# Fitting a minibinder to nucleoside 2-deoxyribosyltransferase

Let's begin with the surface our binder covered. It lay toward the C-terminal end of nucleoside 2-deoxyribosyltransferase, where a helix offered a largely hydrophobic face with two aspartates at one end. Beside it, loops and neighbouring helices presented aromatic rings and exposed backbone.

The target sequence: MTTLYLCGPINGCTDAEAINWREHVKTIWPGTTLDPMRRDYRGKEAECVDEIVELDKIDIARSDALVVNYDKPSVGTSMEVYLAFTTGKGVVVVARPDAVISPWLRYHSHSIVHSFDDAVLVLKTMFA

The starting minibinder, 63 residues long: MRFKKYLFKMILADVLLQARKEKKIVDVDATIEVIENTLKAKGVEFDKEKTRKEAEEKLKKIQ

Folding the sequences together gives this model.
């Protein structure tokens, strides 16, 4: 059973922006997911830096691929993409069609699509 | 090539994405033609029989 890490920003997002896409992916993905928001560090990120990063790295290591929400680009999201790609994980990025995407993100992504429905189709195909 | 592990599956995914966009039923023969043309354009050698069998198997799993 293929495991997806749900990679995307949490800080600087409304609850809806952080949660709704993650719940949508959970609904349409037939395998398992690792959602870092199951550990709720909102409001205490500065106090929990080691714990957040180390546990997220463990989640990525346990996953087969990332689905990445790049609607609000972030340093953390970009670093997780780099880590996943360089350690052999699938990486599928969801971005707006008008997004300016650096060569670094393009290089470390297997696919860039414009909806989570499309991202899940790609991931189902990659792992079928 | 940085996608070597997933190359075939990425081509298949692009075909399926295009079919969804166009609201078309996926035709196995047409899918294989796209895969073979894409591999040829990239200079990648492939076995036609193996490619067809893998495409048929993946399409069954996805659909």
């Amino acid at each position: 059973m293929t495991t997806l890490y749900l990679c995307g920003p949490i800080n600087g997002c409304t609850d809806a922006e952080a949660i709704n896409w993650r719940e949508h992916v959970k609904t349409i993905w037939p395998g398992t997911t690792l959602d870092p928001m199951r550990r709720d560090y909102r409001g205490k990120e500065a106090e929990c830096v080691d714990e957040i990063v180390e546990l997220d790295k463990i989640d990525i290591a346990r996953s087969d691929a990332l689905v990445v929400n790049y609607d609000k680009p972030s340093v953390g999201t970009s670093m997780e993409v780099y880590l996943a790609f360089t350690t052999g994980k699938g990486v599928v990025v969801v971005a707006r069609p008008d997004a300016v995407i650096s060569p670094w993100l393009r290089y470390h992504s297997h696919s860039i699509v414009h909806s989570f429905d499309d991202a899940v189709l790609v991931l189902k195909t990659m792992f079928a | 090539m940085r996608f070597k592990k997933y190359l075939f599956k990425m081509i298949l995914a692009d075909v399926l994405l295009q079919a969804r966009k166009e609201k078309k039923i996926v035709d196995v023969d047409a899918t294989i033609e796209v895969i073979e043309n894409t591999l040829k354009a990239k200079g990648v050698e492939f076995d036609k029989e193996k490619t067809r069998k893998e495409a048929e198997e993946k399409l069954k799993k996805i659909q």

Nobody measured binding here; every structure and outcome came from a computational prediction.

The binder's opening loop lay against target residues F85, Y107 and H110. Its first helix ran along the target from M126 to D117, and its third helix reached the terminal A128. As we go, any residue numbered above 63 is the target's, and the rest are the binder's. A script chose the changes, and each variant was compared with the incumbent, the best design up to that point.

## 1. R2W+R20I

In the opening loop, R2 touched Y107 and hydrogen-bonded to the backbone of R106, Y107 and S109. In the first helix, R20 bonded to the D117 backbone, formed a salt bridge with D118 and touched L121. The double substitution sharply reduced predicted affinity. No reliable bound arrangement emerged, perhaps because polar anchors at both ends of the interface went at once.

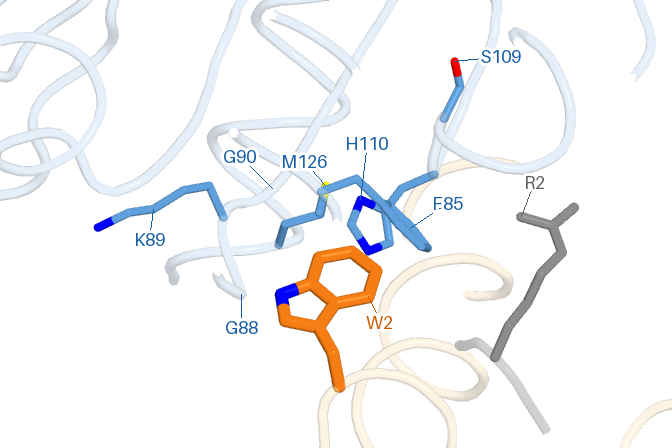
R2W overlaid on the incumbent's pose near target F85, S109 and H110, with the old side chain gray, the new one orange and target residues blue. Throughout, dashed lines are the polar contacts of just the one model drawn; the text goes by what most predictions agree on, which may be fewer bonds.

## 2. Y6H+I62A

The loop's Y6 rested against H110, M126 and F127, while I62, in the third helix, met T125 and A128. The computed verdict was strongly detrimental. The binder could not be placed with confidence. Both replacements were smaller, so lost hydrophobic packing was a plausible cause.

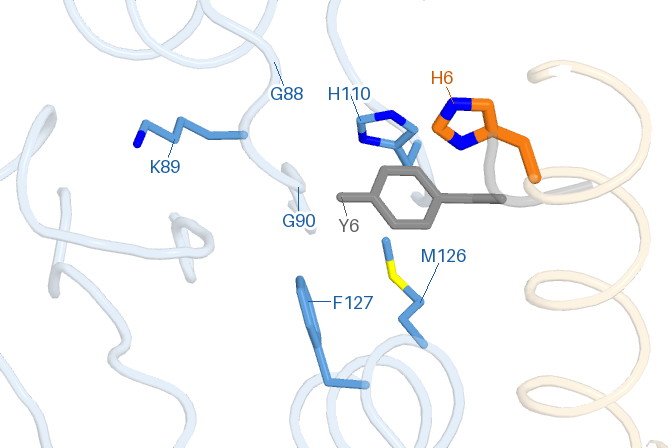
Y6H overlaid on the incumbent's pose, near target H110, M126 and F127.

## 3. L17I+K58E

L17, in the first helix, contacted D118, L121 and V122; K58, in the third, touched A128 and bonded to its backbone. With these changes introduced, the modelled complex was much weaker. Its geometry was uncertain. Isoleucine's branching may have fitted poorly, or glutamate may have been repelled by the target's terminal carboxylate.

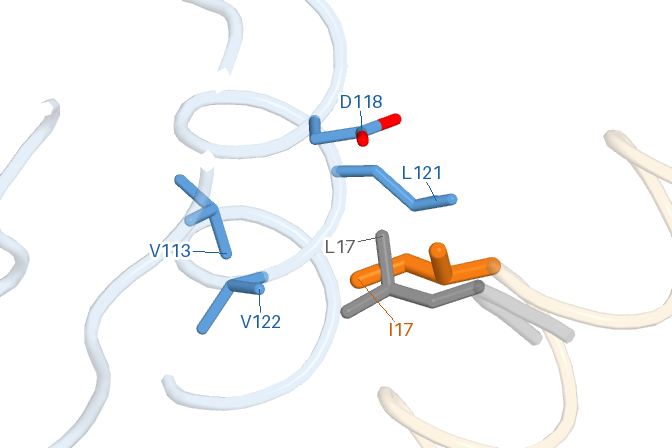
L17I beside target D118, L121 and V122.

## 4. L12F+L16R

Both leucines sat in the first helix and touched T125, with L16 also reaching L121. This variant seemed, in the prediction, to bind far less strongly than the incumbent. There were no dependable contacts to inspect, but a bulky ring or a new charge could have disturbed this mostly nonpolar patch.

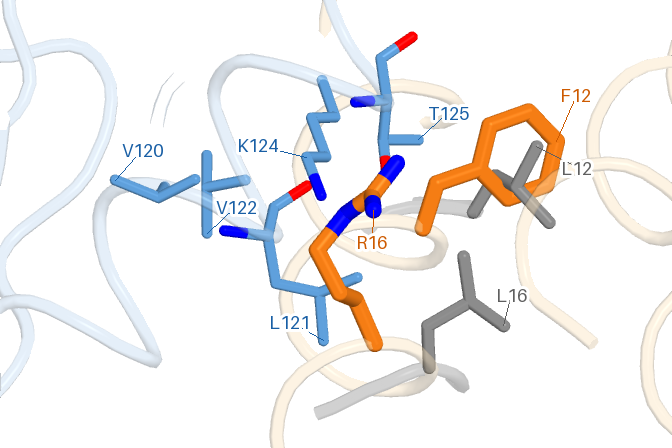
L12F+L16R overlaid on the incumbent's pose, near target L121, K124 and T125.

## 5. R2K+L17V

Recall that R2 made backbone bonds to three target residues, and L17 lay against D118, L121 and V122. With this pair, the binder was expected to engage less readily. K2 kept the bonds to R106 and Y107 and touched F85 and Y107, but lost S109, while V17 no longer reached V122. Either loss might have explained the decline.

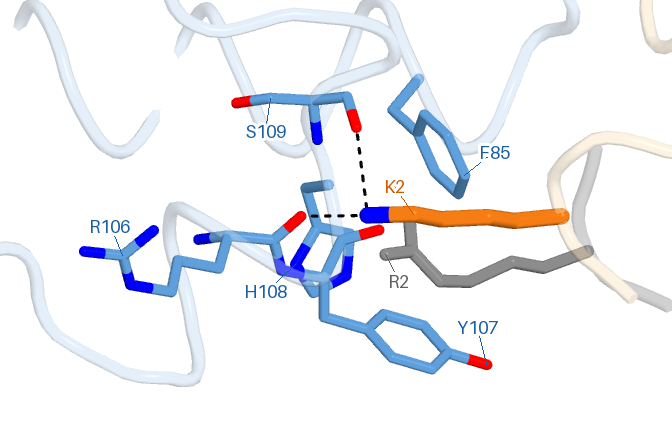
R2K beside target F85, R106, Y107 and S109.

## 6. Y6M+L16I

Y6 had its ring against H110, M126 and F127, and L16 covered L121 and T125. This pair greatly weakened predicted affinity. No convincing pose was found. Methionine may have been a poor stand-in for a broad ring, and isoleucine generally suits a helix less well than leucine.

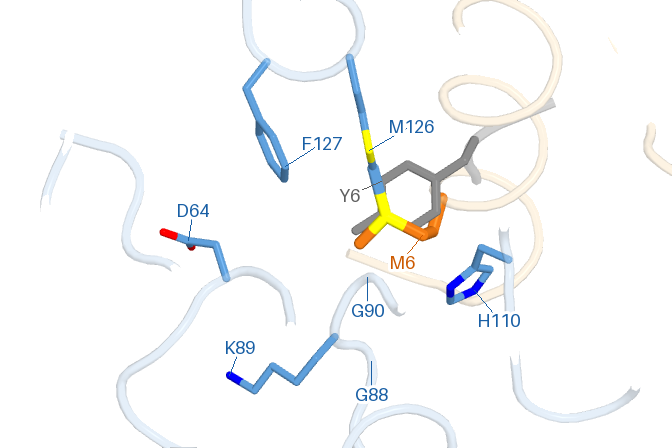
Y6M beside target H110, M126 and F127.

## 7. R2K+M10F

R2 held the backbone around Y107, while M10, in the first helix, nestled among H110, S111 and M126. These substitutions cut computed affinity severely, leaving the binder's position unresolved. Since R2K had appeared earlier in a defined complex, suspicion fell on the rigid phenylalanine, though that change was never tested alone.

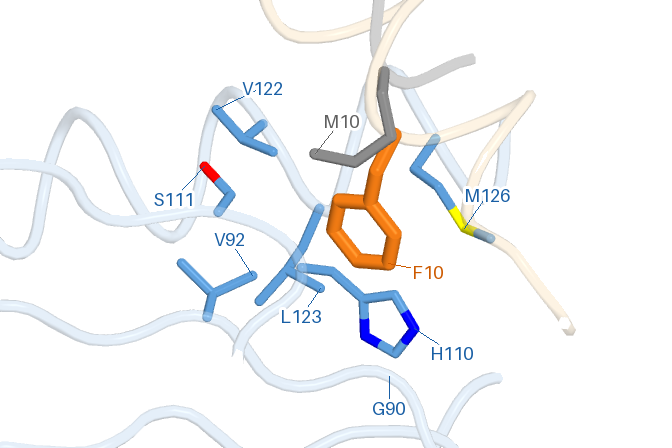
M10F beside target H110, S111 and M126.

## 8. R2K+R20N

Here R2 again supplied the bonds around Y107, and R20 engaged D117, D118 and L121. The prediction judged the variant heavily detrimental, and it gave no trustworthy arrangement. Asparagine, short and neutral, probably could not reproduce arginine's combination of reach, charge and hydrogen bonding.

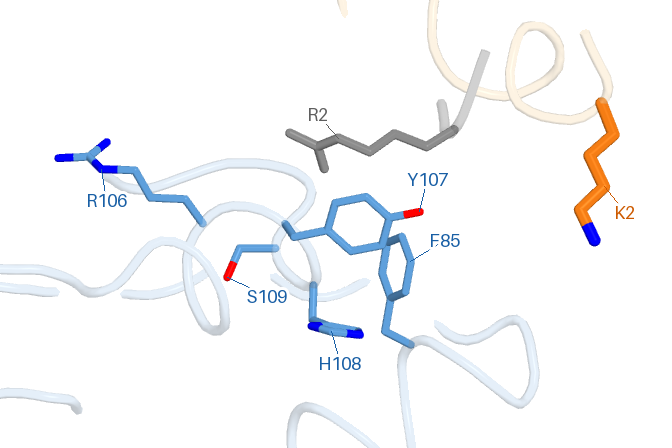
R2K overlaid on the incumbent's pose, near target R106, Y107 and S109.

## 9. K9P+M10L

Early in the first helix, K9 touched M126 and bonded to its backbone; next door, M10 contacted H110, S111 and M126. When both changes went in, the predicted complex was tighter, and this variant became the incumbent.

P9 rested on T125 and M126, and L10 on H110 and M126. K58 gained a bond to the T125 backbone, yet position 9 lost its hydrogen bond, R2 lost those to R106 and S109, and L16 left T125. So the contacts alone did not explain the gain. Proline may have steadied the start of the helix, or leucine may have filled its site with less flexibility to give up.

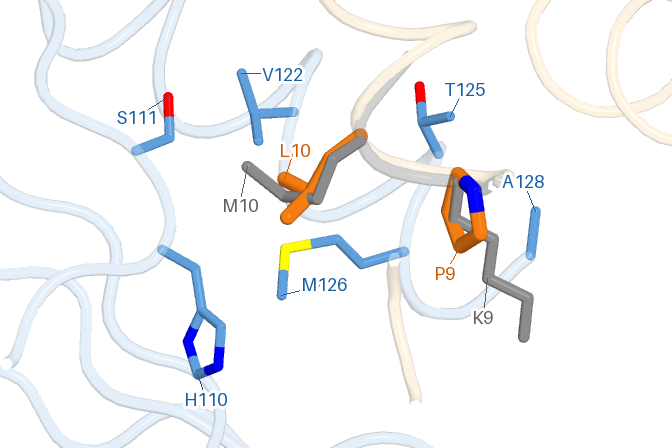
K9P+M10L beside target H110, T125 and M126.

## 10. Y6F+V15I

With K9P+M10L carried forward, Y6 still met H110, M126 and F127, while V15, in the first helix, had no consistent target contact. Predicted binding appeared far weaker than the incumbent's. With no secure pose, we could not tell whether the missing hydroxyl or the extra bulk at position 15 mattered.

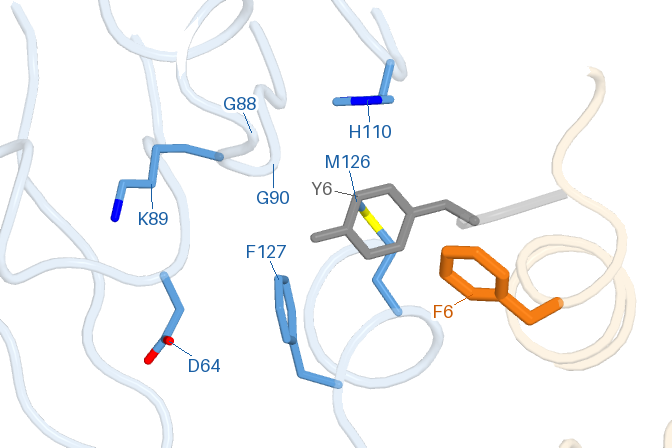
Y6F overlaid on the incumbent's pose, near target H110, M126 and F127.

## 11. R2K+A13V

R2 now touched F85 and Y107 and bonded to the latter's backbone. A13, in the first helix, sat against V122 and T125. The altered binder was predicted to bind much less readily, and it found no settled position. Valine may have crowded a space suited to alanine, though lysine could also have contributed.

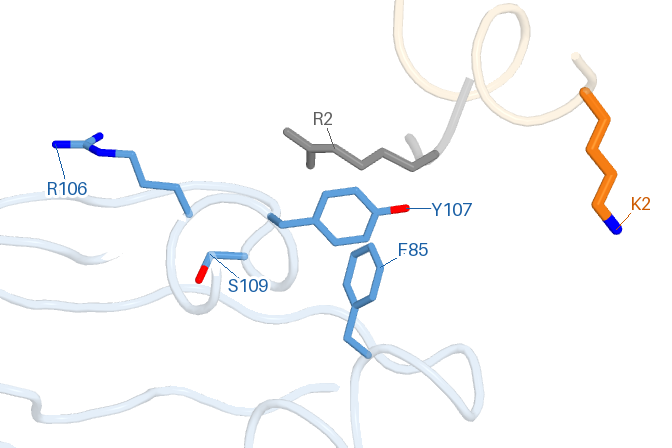
R2K overlaid on the incumbent's pose, near target F85 and Y107.

## 12. R2N+L16I

R2 lay against F85 and Y107, and L16 touched only L121. Together these changes weakened modelled affinity drastically, with no clear docking arrangement. Asparagine may have been too short to reach the target backbone, but L16I had also featured in an earlier large loss, so the blame stayed open.

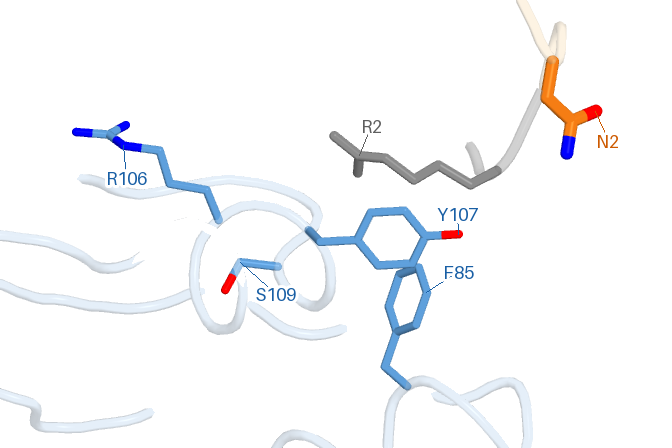
R2N overlaid on the incumbent's pose, near target F85, R106 and Y107.

## 13. Y6F+K50E

Y6 contacted H110, M126 and F127, whereas K50, in the third helix, made no lasting contact with the target. The two substitutions greatly enhanced predicted affinity, and both joined the incumbent.

F6 kept tyrosine's partners and added G90; E50 stayed off the interface. R2 regained its bond to R106, the loop's K5 bonded to the G88 backbone, and K58 settled against A128. Contacts from P9 and K58 to T125, and from L17 to L121, disappeared.

Removing the hydroxyl may have let the loop sit closer. But remember that Y6F had fared very badly alongside V15I. The accompanying change evidently mattered: V15I may have been harmful, K50E may have helped through charge or folding, or both.

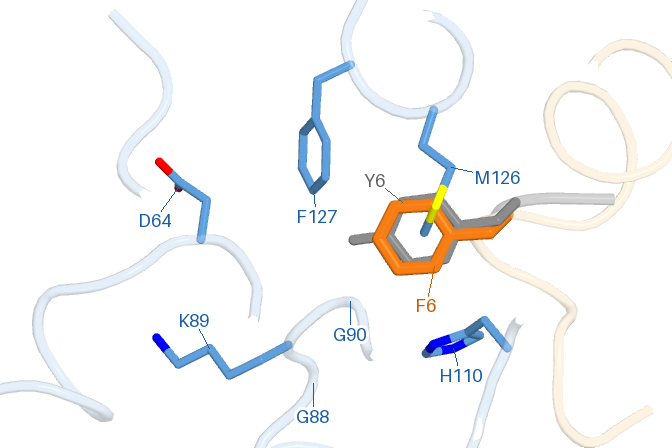
Y6F beside target G90, H110, M126 and F127.

## 14. V34I+K58M

V34, in the second helix, had no regular target partner, while K58 touched A128 and bonded to its backbone. The computed verdict was detrimental. I34 remained off the interface, M58 touched T125 instead, and L17 recovered L121. Methionine's side chain could not donate lysine's hydrogen bond, a likely cost, although an internal effect of I34 remained possible.

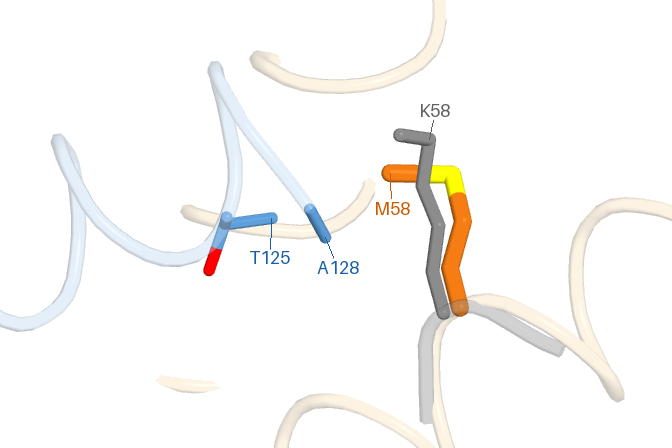
K58M beside target T125 and A128.

## 15. R20K+K58M

R20 engaged D117, D118 and L121, and K58 held A128. Once both were replaced, the modelled complex was far weaker. K20 kept the D118 salt bridge but lost the D117 bond and the L121 contact. M58 touched T125 and A128, and P9 regained T125. The previous variant shared K58M and suffered less, which suggested that position 20 needed more than positive charge.

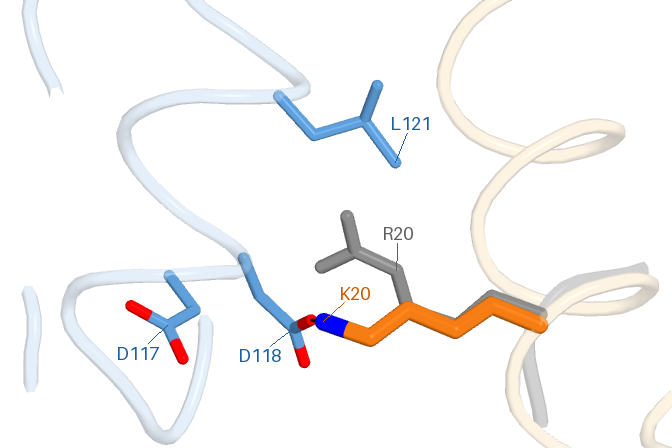
R20K beside target D117, D118 and L121.

## 16. F3L+F6L

In the opening loop, F3 lay against F85, S109 and H110, and F6 against G90, H110, M126 and F127. By prediction, this variant seemed to bind much less strongly than the incumbent. L3 made no persistent contact, L6 kept only H110, and R2 let go of R106 and Y107. New contacts from L17 to L121 and K58 to T125 did not compensate. The rings probably held the whole loop in place.

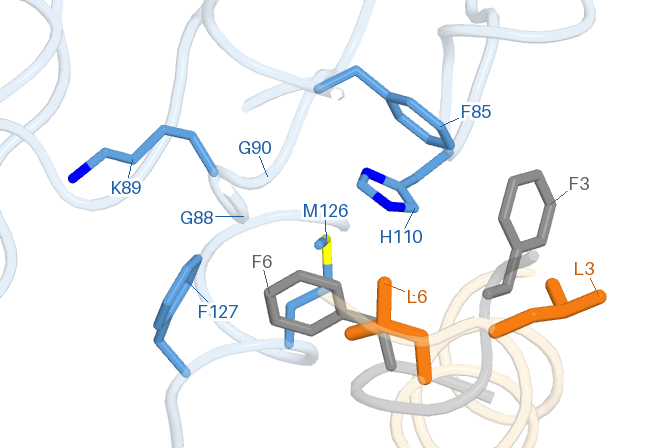
F3L+F6L beside target F85, H110, M126 and F127.

## 17. F6Y+P9S

F6 occupied its site between G90, H110, M126 and F127, with P9 also touching M126. Carrying these changes, the binder was expected to attach far less readily, and its placement became doubtful. The restored hydroxyl may have displaced the loop, or serine may have loosened the start of the helix.

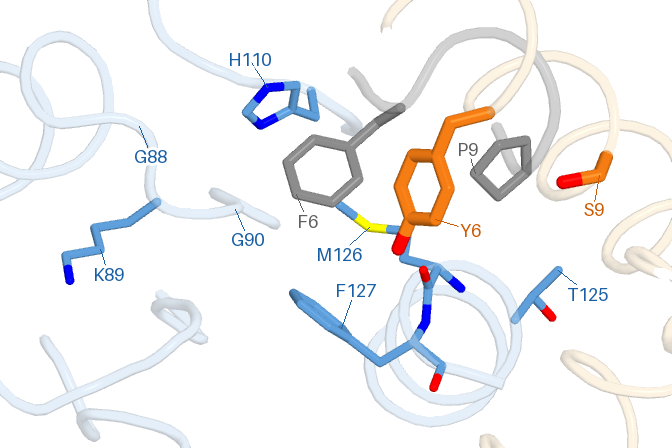
F6Y+P9S overlaid on the incumbent's pose, near target G90, H110 and M126.

## 18. P9I+I62K

P9 rested on M126, and I62 on T125. This pair markedly weakened computed affinity, a large loss that left no credible pose. Giving up proline's rigidity or putting a charge at a nonpolar contact could each have been responsible.

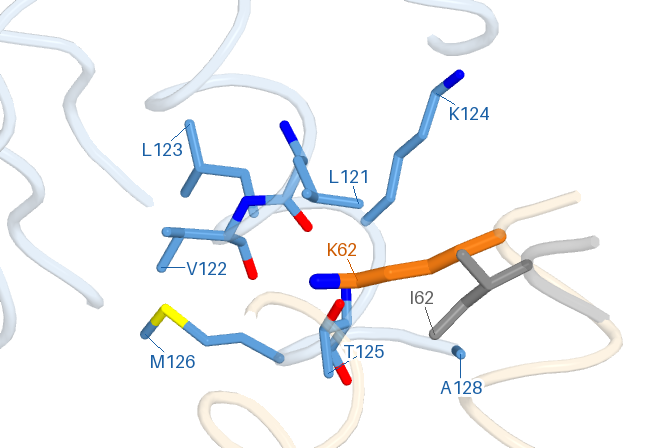
I62K overlaid on the incumbent's pose, near target K124, T125 and A128.

## 19. L12V+A13I

L12 touched T125, while A13 sat against V122 and T125. These substitutions reduced predicted affinity steeply, and no well-defined complex emerged. As with valine earlier, a larger residue at position 13 may have pushed the helices apart. Two adjacent beta-branched side chains may also have destabilised the binder's helix.

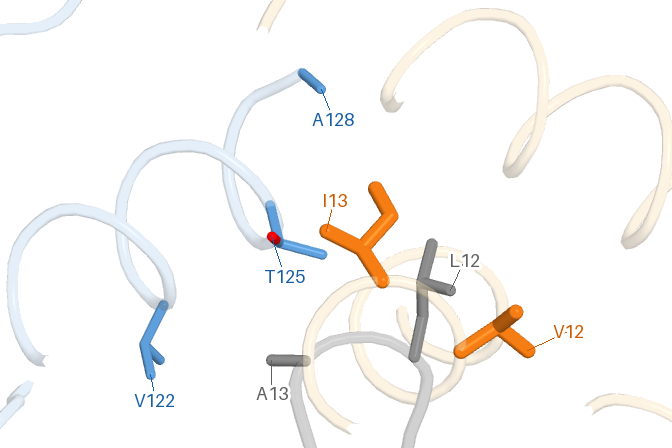
L12V+A13I overlaid on the incumbent's pose, near target V122, T125 and A128.

## What the target asked of a binder

The best design was variant 13, carrying Y6F+K9P+M10L+K50E. It was predicted to bind far better than the start, with a confidently modelled interface.

Its sequence: MRFKKFLFPLILADVLLQARKEKKIVDVDATIEVIENTLKAKGVEFDKEETRKEAEEKLKKIQ

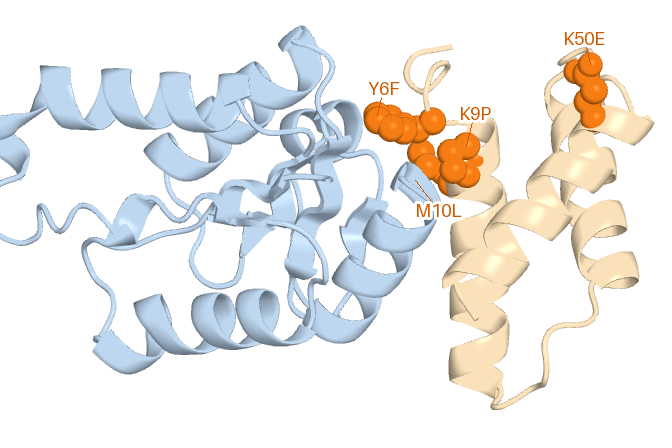
The whole final complex, with the target pale blue, the binder pale orange and side chains that differ from the start as orange spheres.

So what should we take away? Changes always came in pairs, which made every single-position preference an inference. In the opening loop, the predictions favored arginine at position 2, bonding to the target backbone at R106 and Y107, and broad aromatic rings at 3 and 6, around target F85, H110 and M126.

Along the first helix, they favored proline at 9 with leucine at 10, both against target M126, then leucines at 12, 16 and 17 around a small alanine at 13, covering target L121, V122 and T125. Arginine at 20 combined a salt bridge, a backbone bond and packing. In the third helix, they favored lysine at 58 for the target's terminal backbone and isoleucine at 62 against T125. Glutamate at 50 accompanied the largest gain without any steady contact of its own.

The predictions argued against trading the loop's rings for smaller or aliphatic side chains, enlarging position 13, adding beta-branching or bulk along the first helix, and replacing K58 or I62. They also favored leaving both arginines in place, since even lysine reproduced only part of their bonding.